# Mutating a nanobody against a Listeria FeS cluster biogenesis protein

The target is a Listeria FeS cluster biogenesis domain-containing protein: MRIEVSKEAAEKILNKKPDGAKLILNLNDGAGKFSDLAGSCSLDLAFDLVFVDSDEDLHEYTAEVDSDIGTFYMKPYSLDYLDQENHLRVSSMGMLVLSGTYSGIISGNVPVKDKTTMTKH

The starting nanobody, numbered sequentially like the target, is: QVQLQESGGGLVQAGGSLRLSCAAAGRTFSINAMGWFRQAPGKEREFVGTMSFTRDTLYYADSVKGRFIISRDNAKNTVYLQMNSLKPEDTAVYYCAAFTYDTEQGRLRIYWGQGTQVTVSS

All structures and outcomes here are computed predictions, not measurements.

## 1. L108D and R109L

Binder Leu108 rests against target Leu45 and Tyr81, while binder Arg109 hydrogen-bonds to target Ser42 and salt-bridges to Asp44. Does combining L108D and R109L raise, lower or preserve binding?

Result: It sharply lowers predicted binding.

No reliable complex emerges. Placing a charge against greasy side chains may hurt, but the two mutations' effects cannot be separated here.

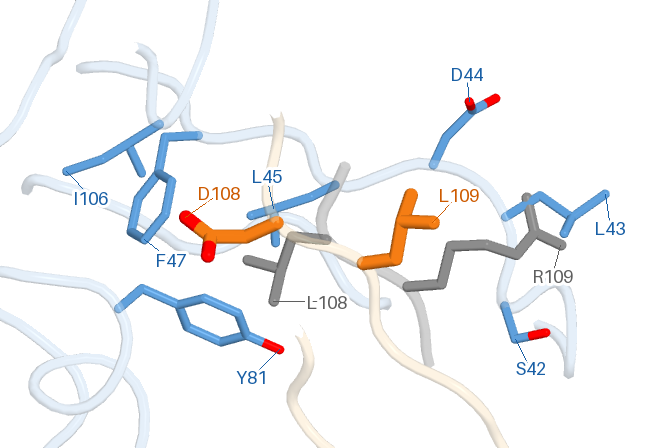
L108D and R109L, with old side chains gray, new ones orange and target residues, including Ser42, Asp44, Leu45 and Tyr81, blue. Dashes in these pictures mark polar contacts in a single prediction; some don't hold up in repeat predictions, and the text doesn't count them.

## 2. Y59F

Binder Tyr59, in CDR2, lies against target Pro76 and Tyr77 and hydrogen-bonds to Asp80. Would Y59F be a gain or a loss?

Result: A predicted loss.

Phenylalanine keeps the ring contacts but lacks the hydroxyl that bonded to Asp80, which suggests that polar contact matters. A backbone hydrogen bond from binder Phe47 to target Glu60 also disappears.

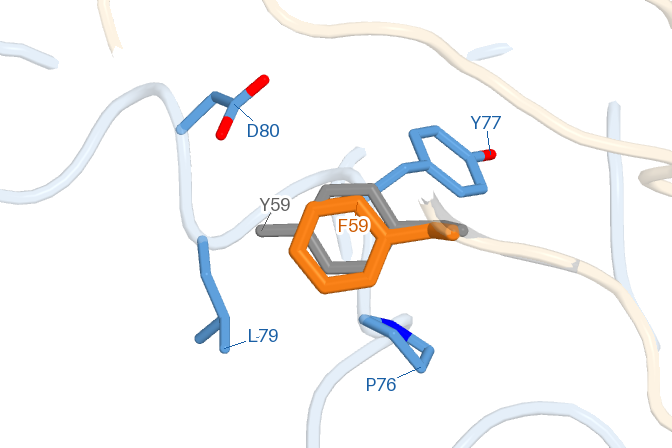
Y59F beside target Pro76, Tyr77 and Asp80.

## 3. Y59R

Y59R replaces the same tyrosine, the partner of target Pro76, Tyr77 and Asp80. Does this variant lose or gain affinity?

Result: It gains predicted affinity and becomes the running best.

Arg59 still lies along Pro76 and Tyr77 and now forms a salt bridge with Asp80. That charge pairing probably outweighs the loss of binder Ser52's hydrogen bond to the same aspartate.

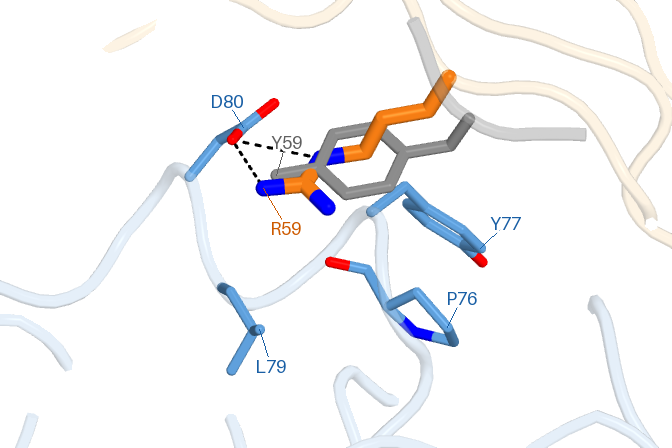
Y59R beside target Pro76, Tyr77 and Asp80.

## 4. R59V

Binder Arg59 now spans target Pro76, Tyr77 and Asp80. Does R59V give better affinity than the running best has?

Result: No, far poorer predicted affinity.

The nanobody cannot be placed with confidence. Short, uncharged valine presumably supplies neither arginine's reach nor its attraction to Asp80.

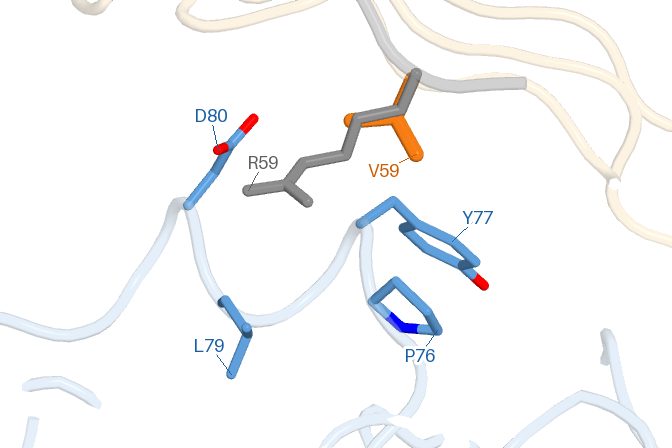
R59V near target Pro76, Tyr77 and Asp80.

## 5. R109L

Binder Arg109, in CDR3, bonds to target Ser42 and pairs with Asp44. Should R109L alone be considered a downgrade?

Result: Yes, a large predicted downgrade.

Leucine still touches Asp44, but the hydrogen bond and salt bridge vanish, and binder Phe99 leaves target Leu45. A bulky hydrophobic side chain seems ill suited to this polar spot.

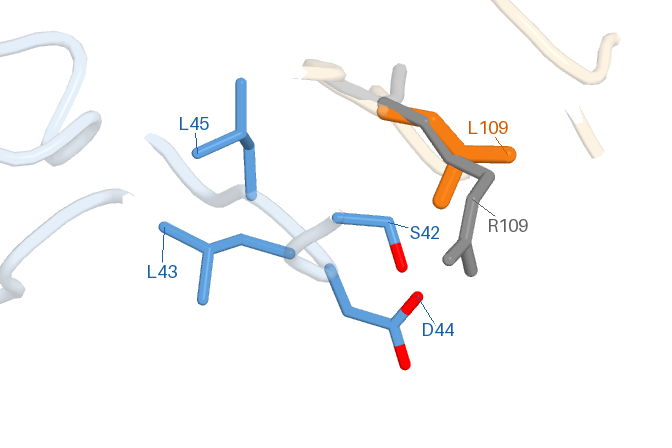
R109L beside target Ser42, Leu43, Asp44 and Leu45.

## 6. S52K and I110H

Binder Ser52 only grazes target Asp80. Binder Ile110 contacts target Asp29, Leu43 and Leu45 and shares a backbone hydrogen bond with Leu43. If the running best acquires S52K and I110H, which way does binding move?

Result: Steeply downward, the prediction says.

There is no dependable structure to explain why. Lysine might crowd binder Arg59, or polar histidine might fit poorly against the target leucines.

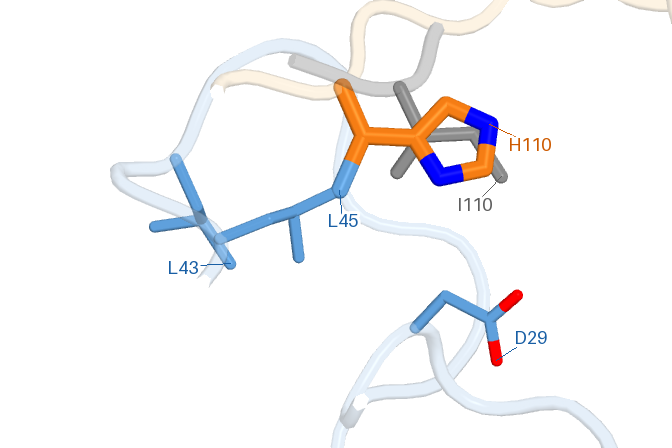
I110H near target Asp29, Leu43 and Leu45.

## 7. R107K and I110V

Binder Arg107 salt-bridges to target Asp44, and binder Ile110 sits against target Asp29, Leu43 and Leu45. Do R107K and I110V together raise, lower or preserve binding?

Result: They raise predicted binding, and both are carried forward.

Val110 keeps isoleucine's contacts, while Lys107 loses the salt bridge and hardly reaches Asp44. These contacts do not explain the gain, and neither mutation can be credited alone.

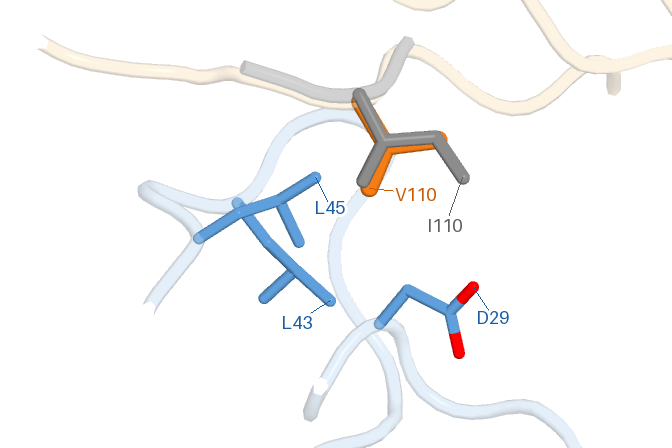
I110V beside target Asp29, Leu43 and Leu45.

## 8. R59Y

Binder Arg59 contacts target Pro76 and Tyr77 and pairs with Asp80. Would restoring tyrosine with R59Y be a gain or a loss?

Result: A loss in computed binding.

Tyr59 touches Pro76 and Tyr77 but makes no bond to Asp80. Binder Ser52 and Arg55 engage that aspartate instead, apparently without compensating, while binder Val110 and Trp112 lose contacts with target Asp29.

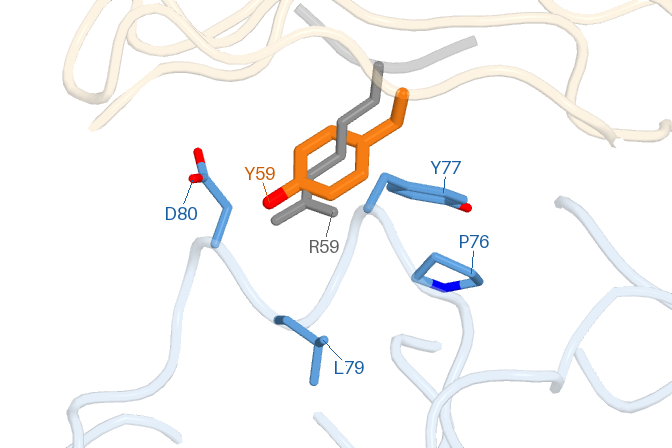
R59Y beside target Pro76, Tyr77 and Asp80.

## 9. R59A and L108F

Binder Arg59 pairs with target Asp80, and binder Leu108 nestles against target Leu45 and Tyr81. Does a variant with R59A and L108F lose or gain affinity?

Result: It loses a great deal of predicted affinity.

No convincing binding mode appears. Alanine cannot form the salt bridge, and phenylalanine may be too bulky, so either or both could be responsible.

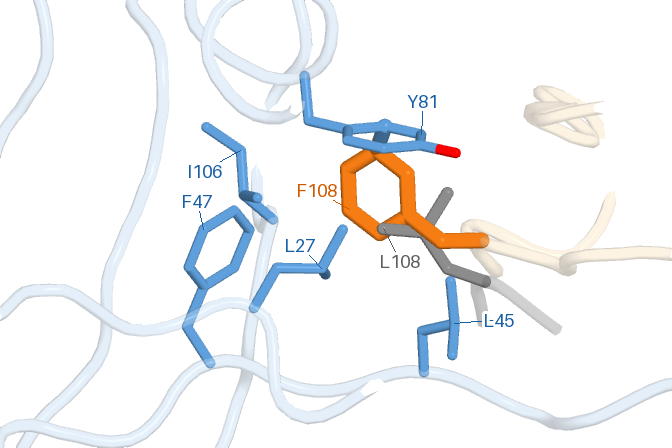
L108F near target Leu45, Tyr81 and Ile106.

## 10. R59Y and F99M

Binder Phe99 touches target Leu45, Tyr77 and Tyr81, while binder Arg59 bridges to target Asp80. Do R59Y and F99M together give better affinity than the running best has?

Result: No, much poorer modelled affinity.

The binder's placement becomes uncertain. R59Y alone is milder on this same design, so losing the aromatic ring at 99 probably adds to the damage.

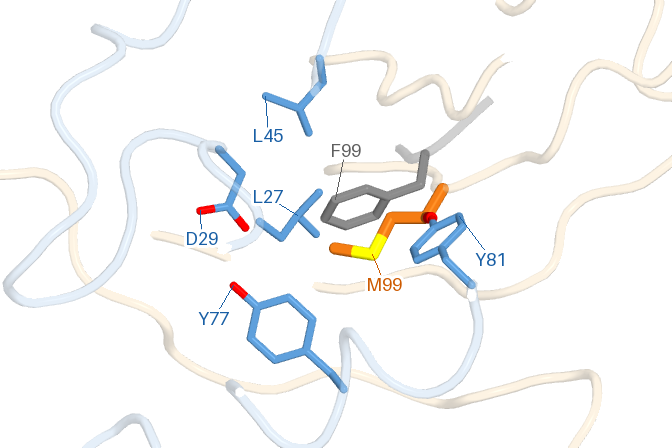
F99M near target Leu45, Tyr77 and Tyr81.

## 11. R109G

Binder Arg109 still bonds to target Ser42 and Asp44, and R109G removes its side chain. Is this variant a downgrade?

Result: No, a predicted upgrade, and the new running best.

Gly109 merely brushes the target, but its neighbours adjust. Binder Val110 shifts its backbone bond from target Leu43 to Ser42, and binder Lys107 and Tyr111 settle against target Asp44 and Cys41, respectively. Glycine's flexibility may permit a fit that leucine cannot, making the salt bridge dispensable, though the two substitutions are made on different designs.

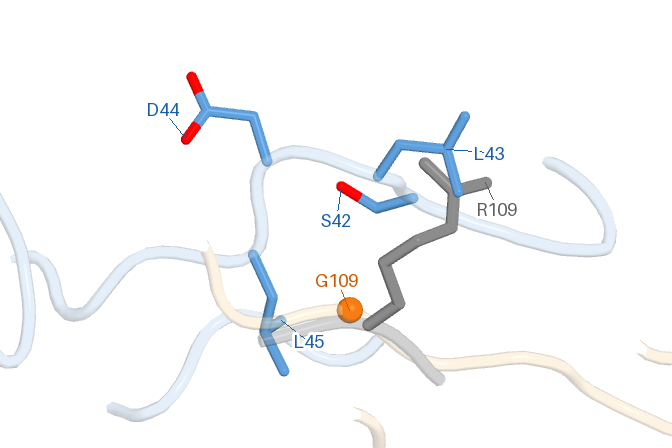
R109G beside target Ser42, Leu43, Asp44 and Leu45.

## 12. Y101R and L108N

Binder Tyr101 now has no consistent target contact, while binder Leu108 touches target Leu45 and Tyr81. If the running best acquires Y101R and L108N, where does binding go?

Result: Probably nowhere. Predicted binding stays about flat, and neither mutation is kept.

Arg101 leans on target Tyr81 and bonds to its backbone. Asn108 stays on Leu45 and bonds to the backbone of target Ile106. Binder Trp112 loses its hold on target Ser40, perhaps offsetting these additions.

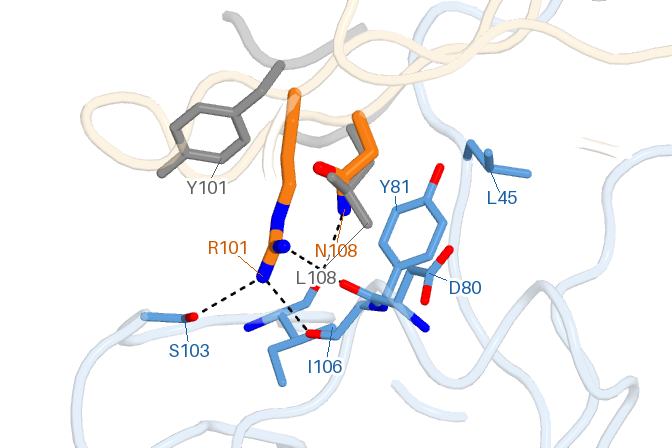
Y101R and L108N beside target Leu45, Tyr81 and Ile106.

## 13. R59Y

With Gly109 in place, binder Arg59 still covers target Pro76 and Tyr77 and pairs with Asp80. Does R59Y now raise, lower or preserve binding?

Result: It greatly lowers predicted binding.

Tyrosine again keeps only Pro76 and Tyr77. Binder Ser52 and Arg55 pick up Asp80, but binder Thr57 loses its bond there. The positive charge appears most useful when it comes from position 59.

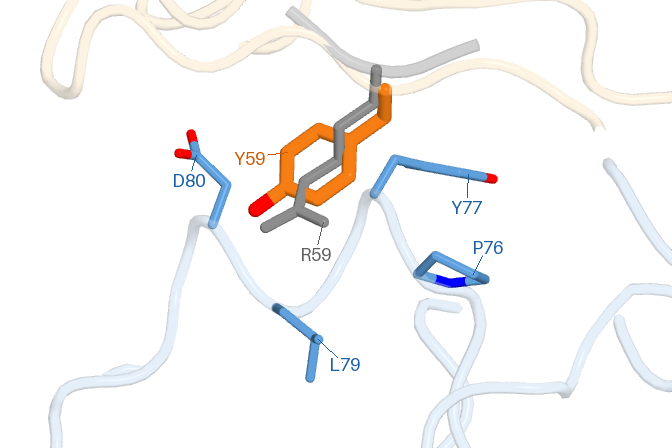
R59Y with target Pro76, Tyr77, Leu79 and Asp80.

## 14. L108N

Binder Leu108 shares a backbone bond with target Leu45 and presses against both it and Tyr81. Would L108N alone be a gain or a loss?

Result: A large predicted loss.

No trustworthy complex is found. Asparagine probably gives up useful hydrophobic contact, a cost that Y101R appears to cover in variant 12.

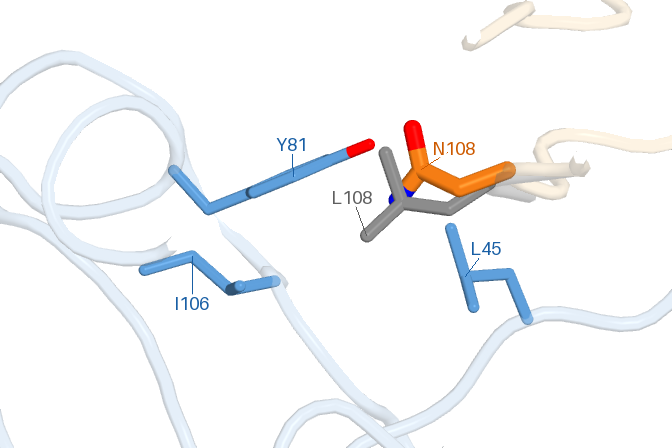
L108N near target Leu45, Tyr81 and Ile106.

## 15. A33M and L108N

Binder Ala33, in CDR1, makes no lasting target contact, while binder Leu108 meets target Leu45 and Tyr81. Does a variant with A33M and L108N lose or gain affinity?

Result: It gains predicted affinity, and both mutations are kept.

Asn108 retains the Leu45 backbone bond, touches Tyr81 and bonds to target Ile106's backbone. Met33 only skims target Tyr77, Asp80 and Tyr81, but binder Ser52 and Phe99 gain contact with Asp80 and Tyr77, respectively. Comparison with variant 14 shows that A33M makes the difference when Asn108 is present, perhaps by tightening nearby packing.

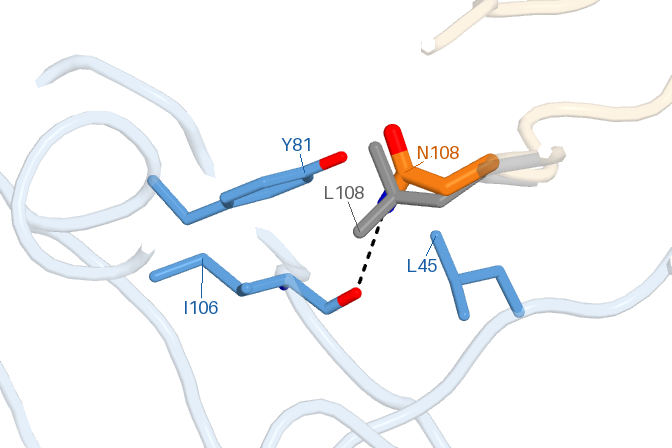
L108N beside target Leu45, Tyr81 and Ile106.

## What this target wants

The best design overall carries A33M, Y59R, R107K, L108N, R109G and I110V. It has a confidently modelled interface and is predicted to bind far better than the start.

Its sequence is: QVQLQESGGGLVQAGGSLRLSCAAAGRTFSINMMGWFRQAPGKEREFVGTMSFTRDTLRYADSVKGRFIISRDNAKNTVYLQMNSLKPEDTAVYYCAAFTYDTEQGKNGVYWGQGTQVTVSS

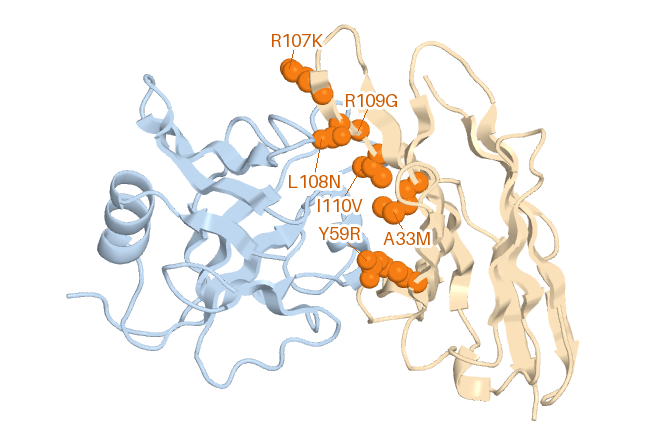
The final complex, with the target pale blue, the binder pale orange and mutated side chains as orange spheres.

Most clearly, the predictions favor arginine at binder position 59, where a long, positive side chain lies along the target helix at Pro76 and Tyr77 and pairs with Asp80. Aromatic Phe99 nearby on the binder also seems worth keeping.

Along the target loop from Ser40 to Leu45, binder positions 108, 110 and 112 supply backbone hydrogen bonds. Here the predictions favor glycine at 109 and a compact aliphatic residue at 110, with valine tested only alongside Lys107. Position 108 suits leucine, or asparagine when accompanied by Met33.

The predictions disfavor the uncharged residues tried at 59, leucine at 109 and asparagine at 108 without a supporting mutation. Aspartate or phenylalanine at 108, lysine at 52 and histidine at 110 are also suspect, though each appears only in a paired variant.